# Shaping a nanobody against a Crocosphaera watsonii protein

The target is a peptidase C-terminal archaeal/bacterial domain-containing protein from Crocosphaera watsonii, possibly just one domain of it.

Target sequence: MGVLDKISNGGYRPSHDPVVNSLRDDSYRNGSISLDSGESYAIIGVCDEDCHDLDLHLYDGNGHLVDSDTSSDDTPIVQVSPRWSGSFRVKVSMPGCSDSPCYYGIGVFSR

Starting nanobody (VHH): QVQLVESGGGLVQPGGSLRLSCVASGFLSRDYVMNWFRQAPGKEREFVAGVFVILGATYYADSVKGRFTVSRDDAKNTVYLQMNSLKPEDTGVYYCKRKELGSRTELWGQGTQVTVSS

Co-folded model of the target and the binder:
């Protein structure tokens, strides 16, 4: 069962436009995302054919780590059910990109 | 055996259009990345456009943004590259490449020639 099927079976639906960008090998980028209380979110990363390791860290508005996925696969997933609405920080890290730069995508789903 | 076959190339005048197809045969999941590359004679192969199928998100090299569009027909296991406003510098052999997420298997097509000349 693929990642998309797991998201759909969990009742998640897209809640934000996907983000697509690129990173060099062994680099990172921070982005912000507005999340609403009363929702549960799943945030997934994917990367292109030259990328073999992509990490996600999710921080709340106070800078506290909420969730992370630093496994050595190319489809990290982090989750949160915010206690308050506000801006969260998503750090995307690319420790494994064999032909820099590599493209990556971020999908945000809610239920 | 999983295979990719490109088609739709040809000779076209500057400003013209072509639509390339990349058809996959064999086992198919929706967890994949598909990229289009091109290679002109005597040059390095270069990235053109791609799609993260799981997100429905497309991305493009700067040289083709606004002129090329990637689309899909999942029932036919096909990814398309619509090329509009073609320029001589778009000439080359176009390849599709598929990477299955969660697998180390990469698949390349055989290529289809695109020639933009007056």
């Amino acid at each position: 069962m693929g990642v998309l099927d797991k998201i759909s079976n969990g009742g998640y639906r897209p809640s934000h436009d996907p983000v697509v960008n690129s990173l060099r090998d062994d680099s990172y980028r921070n982005g912000s995302i507005s999340l609403d209380s009363g929702e549960s979110y799943a945030i997934i990363g994917v990367c292109d054919e030259d990328c073999h390791d992509l990490d996600l860290h999710l921080y709340d508005g106070n800078g506290h780590l909420v969730d992370s996925d630093t496994s050595s696969d190319d489809t990290p997933i982090v989750q949160v059910s915010p206690r308050w609405s506000g801006s969260f920080r998503v750090k995307v890290s690319m420790p494994g990109c064999s032909d820099s730069p590599c493209y990556y995508g971020i999908g945000v789903f809610s239920r | 055996q999983v295979q990719l076959v490109e088609s739709g190339g040809g000779l076209v005048q500057p400003g013209g259009s072509l639509r390339l197809s990349c058809v996959a045969s064999g086992f198919l999941s929706r967890d994949y990345v598909m990229n289009w590359f091109r290679q002109a004679p005597g040059k390095e192969r270069e990235f053109v456009a791609g799609v993260f199928v799981i997100l429905g998100a497309t991305y493009y090299a700067d040289s083709v943004k606004g002129r090329f569009t990637v689309s899909r027909d999942d029932a036919k296991n096909t990814v398309y590259l619509q090329m509009n406003s073609l320029k001589p510098e778009d000439t080359g052999v176009y390849y599709c490449k598929r990477k299955e997420l969660g697998s180390r298997t990469e698949l390349w097509g055989q290529g289809t020639q695109v020639t933009v000349s007056s």

The target site combines a largely hydrophobic strand surface (V20, V46, Y103 to G107), acidic loops (D48 to D50, and D74) and a helix carrying V3 and L4. The binder's CDR2 covers the strands, CDR3 meets the acidic loops, and CDR1 reaches both the helix and E49. Numbering is sequential along each chain and follows no antibody scheme.

All structures and outcomes here are computed predictions, not laboratory measurements. Each candidate makes changes to the binder and is compared with the incumbent, the best design so far.

## The CDR loops and the acidic patch

Following R30L, D31Y, V33L and F52S, predicted binding is greatly reduced. The candidate cannot be placed reliably, so only the old contacts offer clues. Binder F52 lies across target V20, V46 to D48 and Y103 to G105, an area serine is too small to cover. Binder R30 also pairs with target D5, and binder D31 hydrogen-bonds to the target's V3 backbone. Any of these losses could contribute.

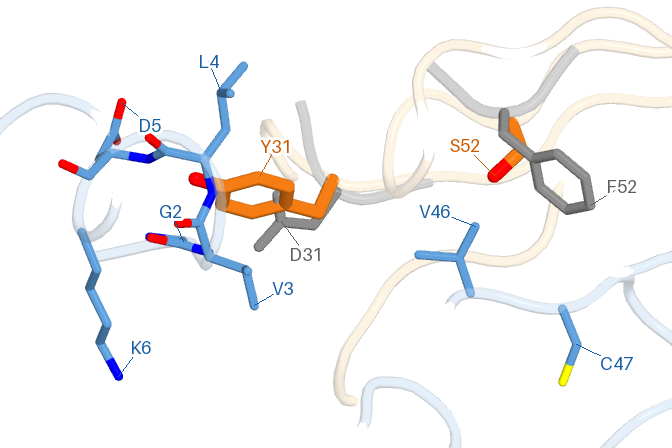
F52S and D31Y, laid onto the earlier pose near target V3, L4, V46 and C47, with old side chains gray, new ones orange and target residues blue. Only one of the repeated predictions is pictured each time, with dashes for its possible hydrogen bonds; the text counts only contacts that most of the models share.

Put simply, M34V, G56N, L101Y and R104G are predicted to make the binder stick more tightly. Where its L101 reaches only target T75, tyrosine also meets V46 and D74 and hydrogen-bonds to the C47 backbone. A ring with a polar tip suits this border between hydrophobic and acidic surfaces. The other changed positions make no steady contact, so Y101 is the likeliest contributor, though it is not tested alone. All four changes carry forward.

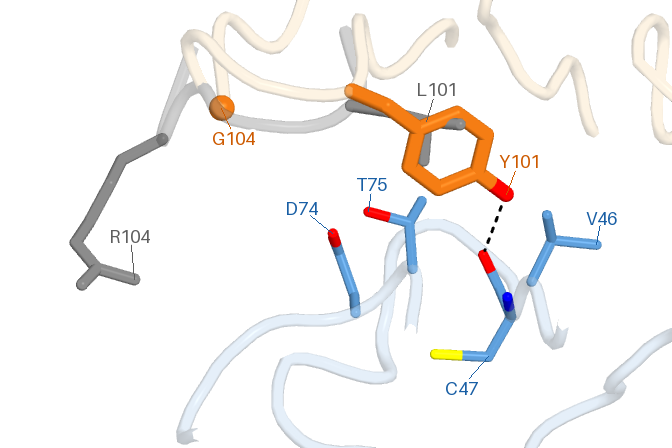
L101Y and R104G, shown with target V46, C47, D74 and T75.

Once N35T, I54L, K99E and Y101R are in the sequence, expected affinity is much lower. Binder K99 forms a salt bridge with target D74 and hydrogen-bonds to the D48 and C51 backbone; glutamate loses these and puts a negative charge beside target E49. Binder T35 drops the hydrogen bond to E49, and R101 pairs with D74 but gives up V46, C47 and T75. The charge reversal is a plausible cause among several.

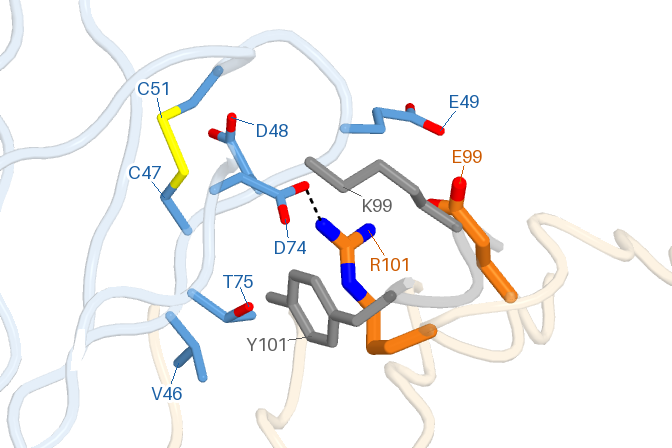
Y101R and K99E beside target C47, D48, E49, C51 and D74.

Computed against the incumbent, E106V is positive for binding. The binder's glutamate only grazes target E49, whereas valine rests against it. Removing a negative charge beside an acidic loop probably relieves repulsion. This single change joins the incumbent.

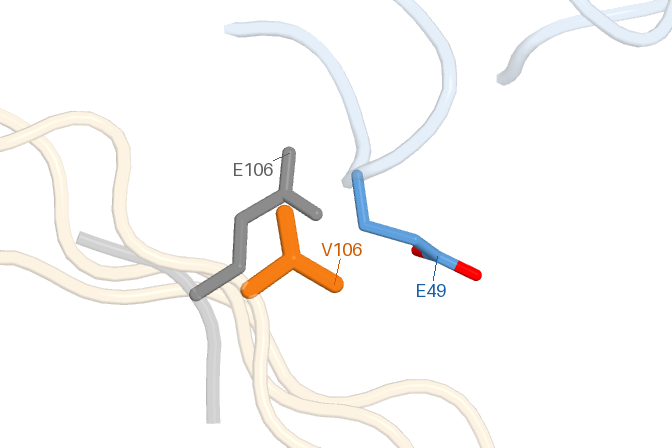
E106V next to target E49.

## The strand surface and its borders

With F52H and L55M, predicted binding goes down sharply, and the model finds no dependable placement. In the incumbent, binder L55 lies beside F52, covering target P18, I44, V46 and G105 to G107. Glycines leave a strand exposed for close hydrophobic packing. A smaller, more polar histidine and a more flexible methionine may fit this surface less well.

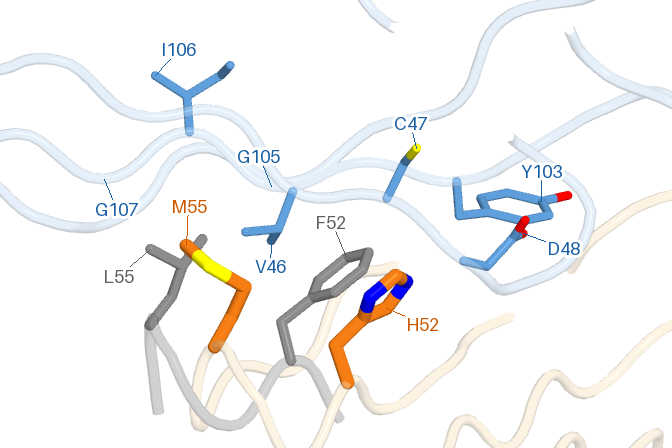
L55M and F52H near target V46, Y103 and G105 to G107.

The predicted effect of V106I on binding is neutral. Isoleucine only brushes target E49, while binder I54 picks up target V3. This fits the idea that shedding the charge at binder position 106 matters more than exact packing. Valine stays.

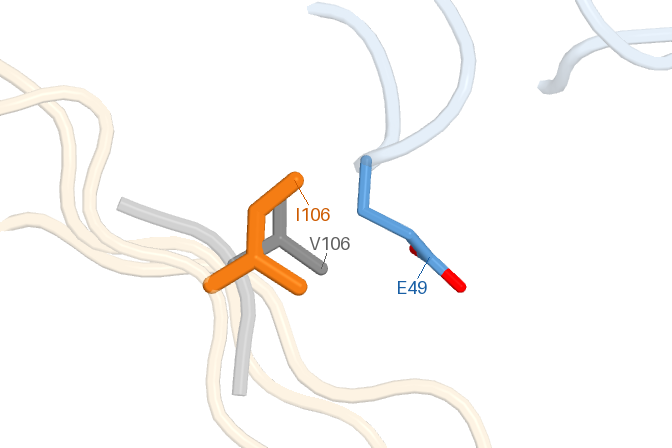
V106I beside target E49.

Following F52H, L55H, Y59V and Y101L, modelled binding is much weaker, with no trustworthy arrangement of the complex. Polar histidines replace the binder's hydrophobic cover over the strands. The candidate also removes the Y59 ring that meets target V20 and Y103, and returns position 101 to leucine. These effects cannot be separated.

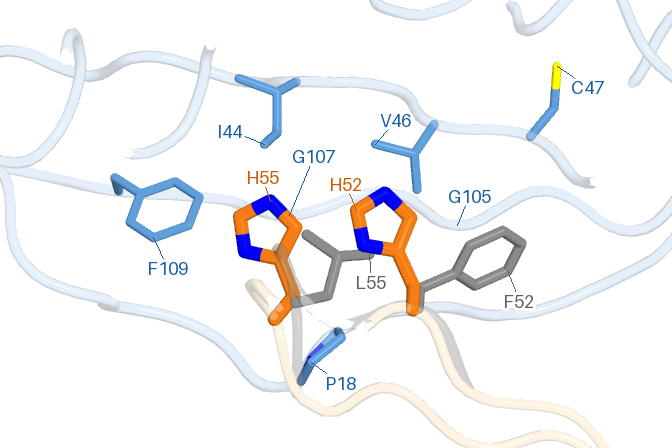
L55H and F52H, laid onto the earlier pose near target P18, I44, V46 and G105.

The changes F52L, L55Y, Y59Q and K99Y are predicted to make the binder stick far less tightly. Again its position is uncertain. Leucine keeps binder position 52 hydrophobic but lacks a flat face, and tyrosine may crowd position 55. At position 99, tyrosine cannot replace the salt bridge to target D74.

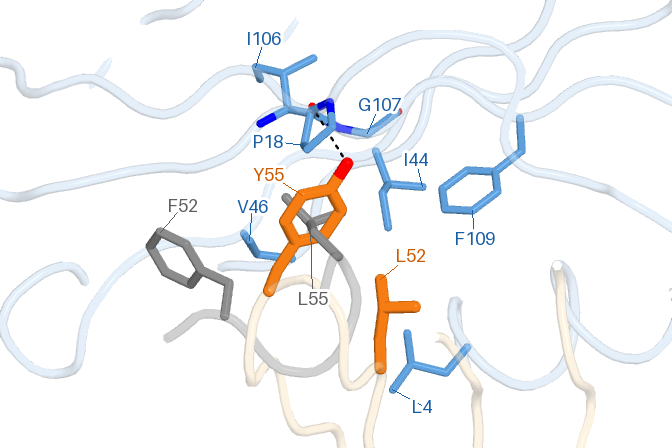
L55Y and F52L with target P18, I44, V46, I106 and G107.

Once F52V, I54V, L55P and K99R are in place, predicted affinity is far lower, and no convincing complex emerges. The binder's CDR2 loses bulk where it covers target V46 and its neighbors, and proline may distort the loop. Arginine preserves the charge at binder position 99, but its own effect is hidden among the others.

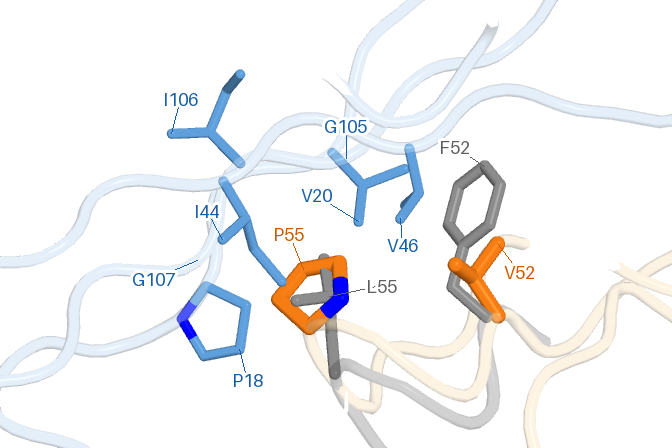
F52V and L55P, laid onto the earlier pose near target P18, V20, V46 and G105.

Compared with the incumbent, K99G with Y101K computes as negative for binding. Binder K101 supplies a salt bridge to target D74 and keeps a hydrogen bond to the C47 backbone, but loses the ring's contacts with V46 and T75. Glycine leaves the backbone hydrogen bonds of binder K99 unmade. A nearby positive charge apparently cannot stand in for the original pair.

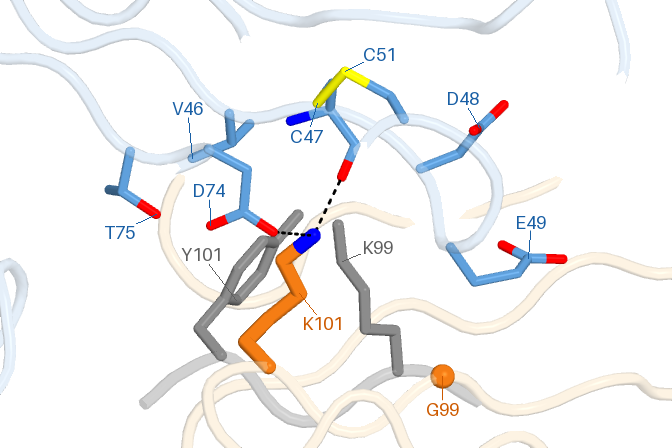
Y101K and K99G near target V46, D48, C51, D74 and T75.

With I54L and Y59L, expected binding drops steeply. Binder L54 keeps target V46 and adds V3 and L4, while L59 still meets target V20 and Y103. Elsewhere, binder F52 loses target G105 and binder F37 loses target E49. These modest shifts do not clearly explain so large a fall, or show which change causes it.

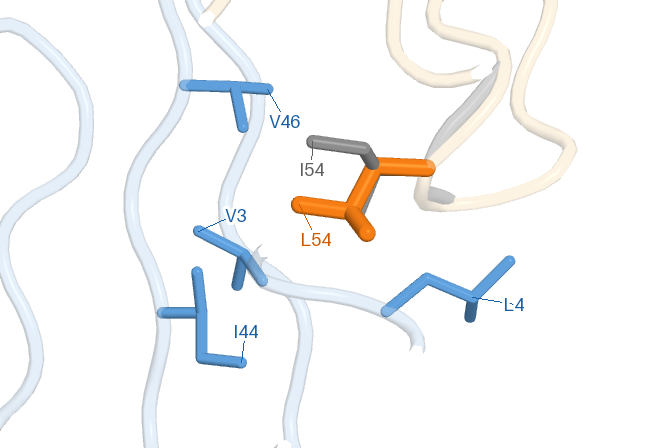
I54L among target V3, L4, I44 and V46.

The modelled effect of K99R alone is a reduction in binding. Arginine retains the salt bridge to target D74 and the hydrogen bonds to the D48 and C51 backbone, but loses the one to C47. Charge therefore seems insufficient: lysine's compact amino group may fit among these backbone oxygens better than a broad guanidinium group.

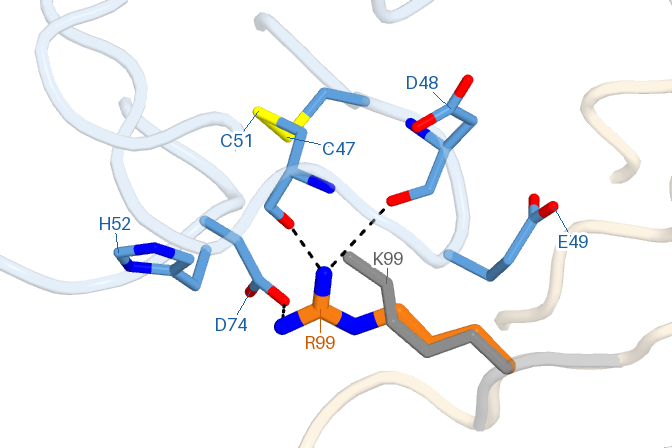
K99R with target C47, D48, E49, C51 and D74.

Following N35S, F52I, Y59G and Y101G, predicted binding falls a long way, and the binder has no well-defined position. The changes strip its aromatic rings from the strand surface and the border by target T75, and shorten the side chain that hydrogen-bonds to target E49. The lost coverage is a likely cause, though no single change can be blamed.

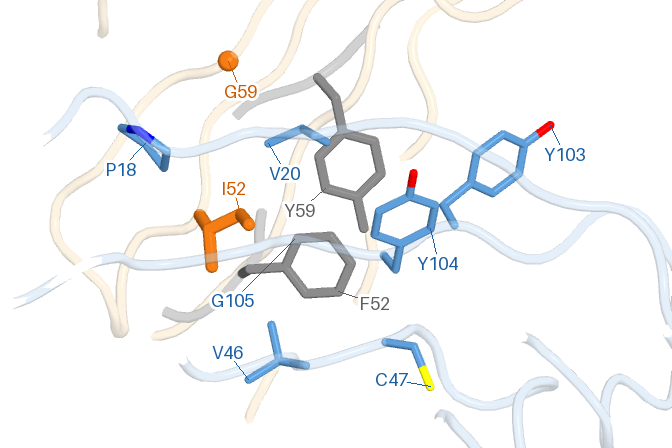
F52I and Y59G near target P18, V20, V46 and Y103.

## The helix and the rim of the site

Together, L28T and I54L are predicted to make the binder hold on more tightly. Binder position 28 makes no steady contact either way. Leucine at 54, branching farther from the backbone than isoleucine, trades target V46 for V3 and L4 on the helix. In CDR1, R30 gains target L4, V33 gains E49, and N35 adds a hydrogen bond to D48.

Both changes carry forward, with the credit unresolved. Since I54L appears in this gain, Y59L becomes the stronger suspect for the earlier loss they share.

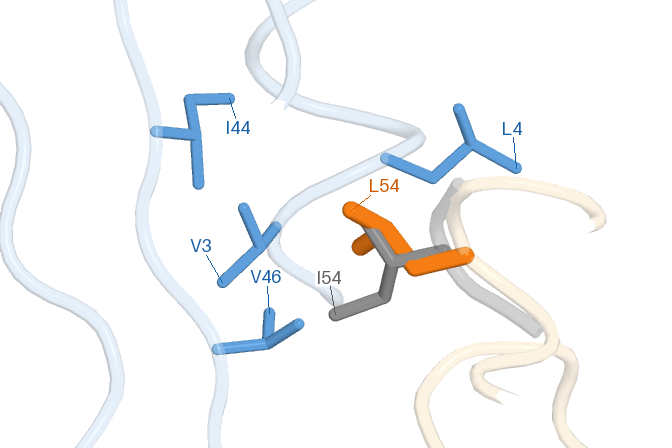
I54L beside target V3, L4, I44 and V46.

Once R30G, N35R, F52W and Y101W are introduced, computed affinity is much lower, and the binder shifts on the target. Its R35 gains a salt bridge to target E49 but loses asparagine's hydrogen bonds, and G30 loses target L4. Binder W52 keeps most strand contacts but not D48, while W101 retains only V46. The larger side chains may force a poorer fit.

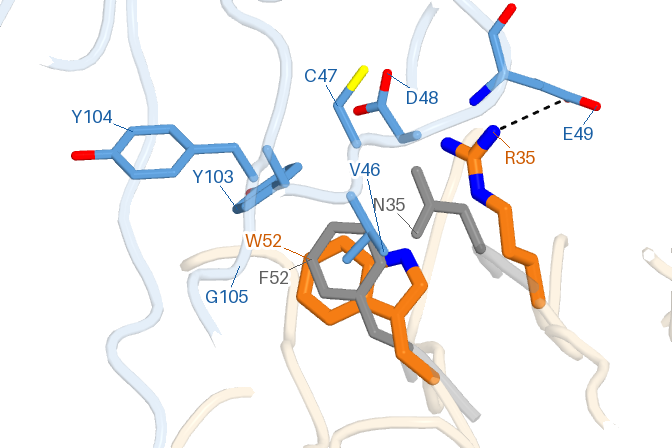
F52W and N35R near target V46, D48, E49 and Y103.

Computed against the incumbent, Y59R with R98Q is strongly negative for binding. Binder R59 still meets target V20 and Y103, and position 98 loses only a glancing contact with E49. Farther away, binder N35 loses its hydrogen bond to target D48 and its backbone bond to E49. A flexible, charged chain may seat the binder less well than tyrosine does.

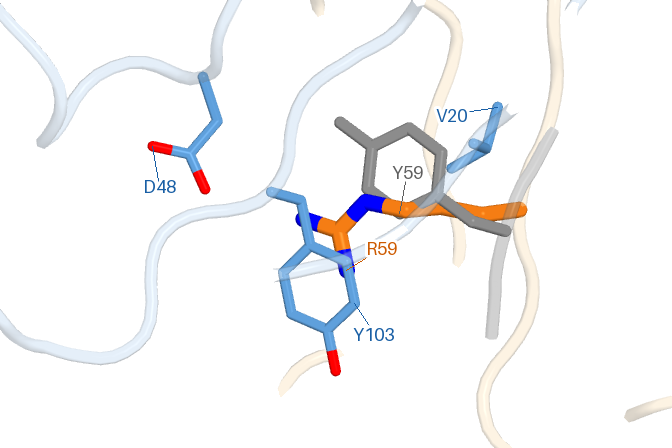
Y59R with target V20, D48 and Y103.

With R30F, predicted binding stays about where it is. Phenylalanine only skims target L4, which arginine rests against. The binder loses its D31 contact with target V3 and its R45 salt bridge to target D99, while its L55 gains target F109. This edge position appears tolerant, and R30 remains.

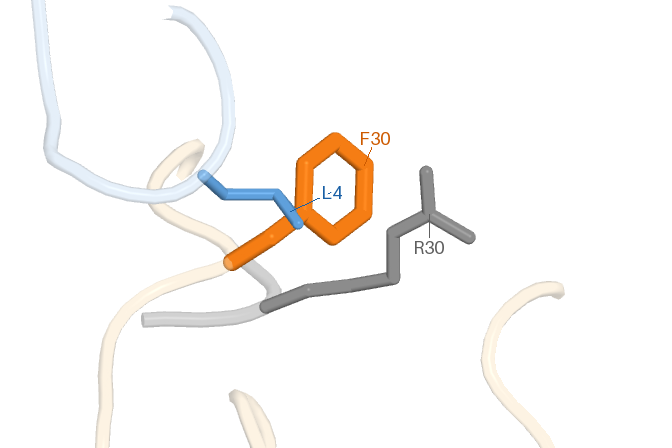
R30F beside target L4.

The predicted effect of Y59H is a large reduction in binding. Histidine still touches target V20 and Y103, yet binder N35 loses the same hydrogen bonds as in the Y59R candidate. This single change shows that position 59 matters in its own right. Leucine, arginine and histidine all reach the same target residues, so the contacts do not explain tyrosine's advantage; its larger flat ring may simply fit more closely.

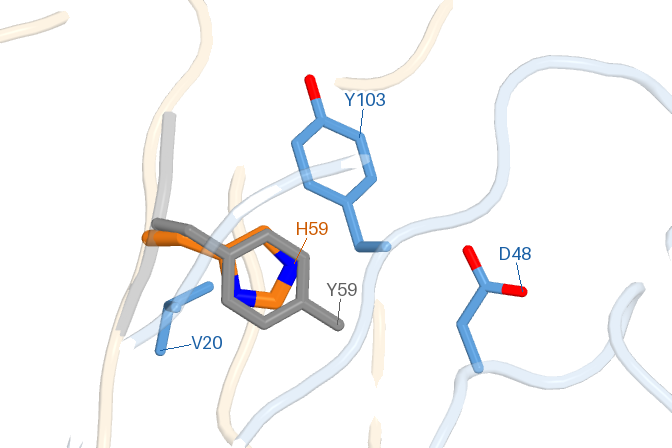
Y59H with target V20, D48 and Y103.

## What the target wants from a binder

The best design carries L28T, M34V, I54L, G56N, L101Y, R104G and E106V. It is predicted to bind far better than the start, with a confidently modelled interface.

Final sequence: QVQLVESGGGLVQPGGSLRLSCVASGFTSRDYVVNWFRQAPGKEREFVAGVFVLLNATYYADSVKGRFTVSRDDAKNTVYLQMNSLKPEDTGVYYCKRKEYGSGTVLWGQGTQVTVSS

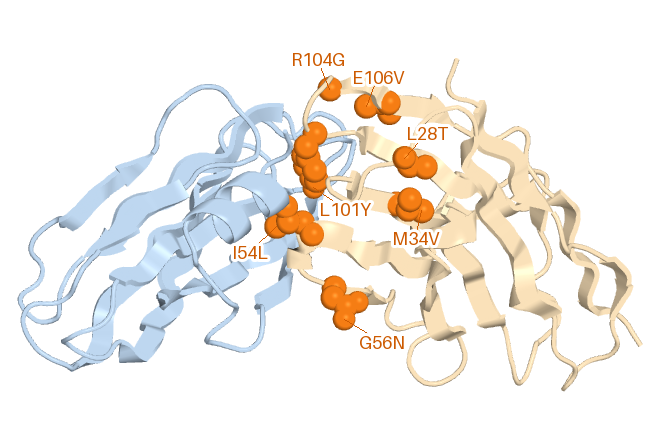
The whole final complex, with the target pale blue, the binder pale orange and the side chains that differ from the start as orange spheres.

Over the target's strands, the predictions favor hydrophobic cover from binder F52 and L55, with Y59 against target V20 and Y103. The evidence for Y59 is direct. Every candidate that alters F52 or L55 fares much worse, but always with other changes present.

At the acidic loops, they favor precisely placed polar groups: lysine at binder position 99 for target D74 and the nearby backbone, and asparagine at 35 for target D48 and E49. Binder Y101 links this region to target V46, and L54 and D31 meet the helix. Only the lysine among these is tested by a single change. Position 106 does well with an uncharged valine or isoleucine, and position 30 accepts arginine or phenylalanine.

The predictions argue against negative charge near target E49, against shrinking the binder's aromatic side chains or making them more polar, and against assuming that a bigger ring or a new salt bridge will help. Even similar residues, such as arginine for K99 or histidine for Y59, lower predicted binding.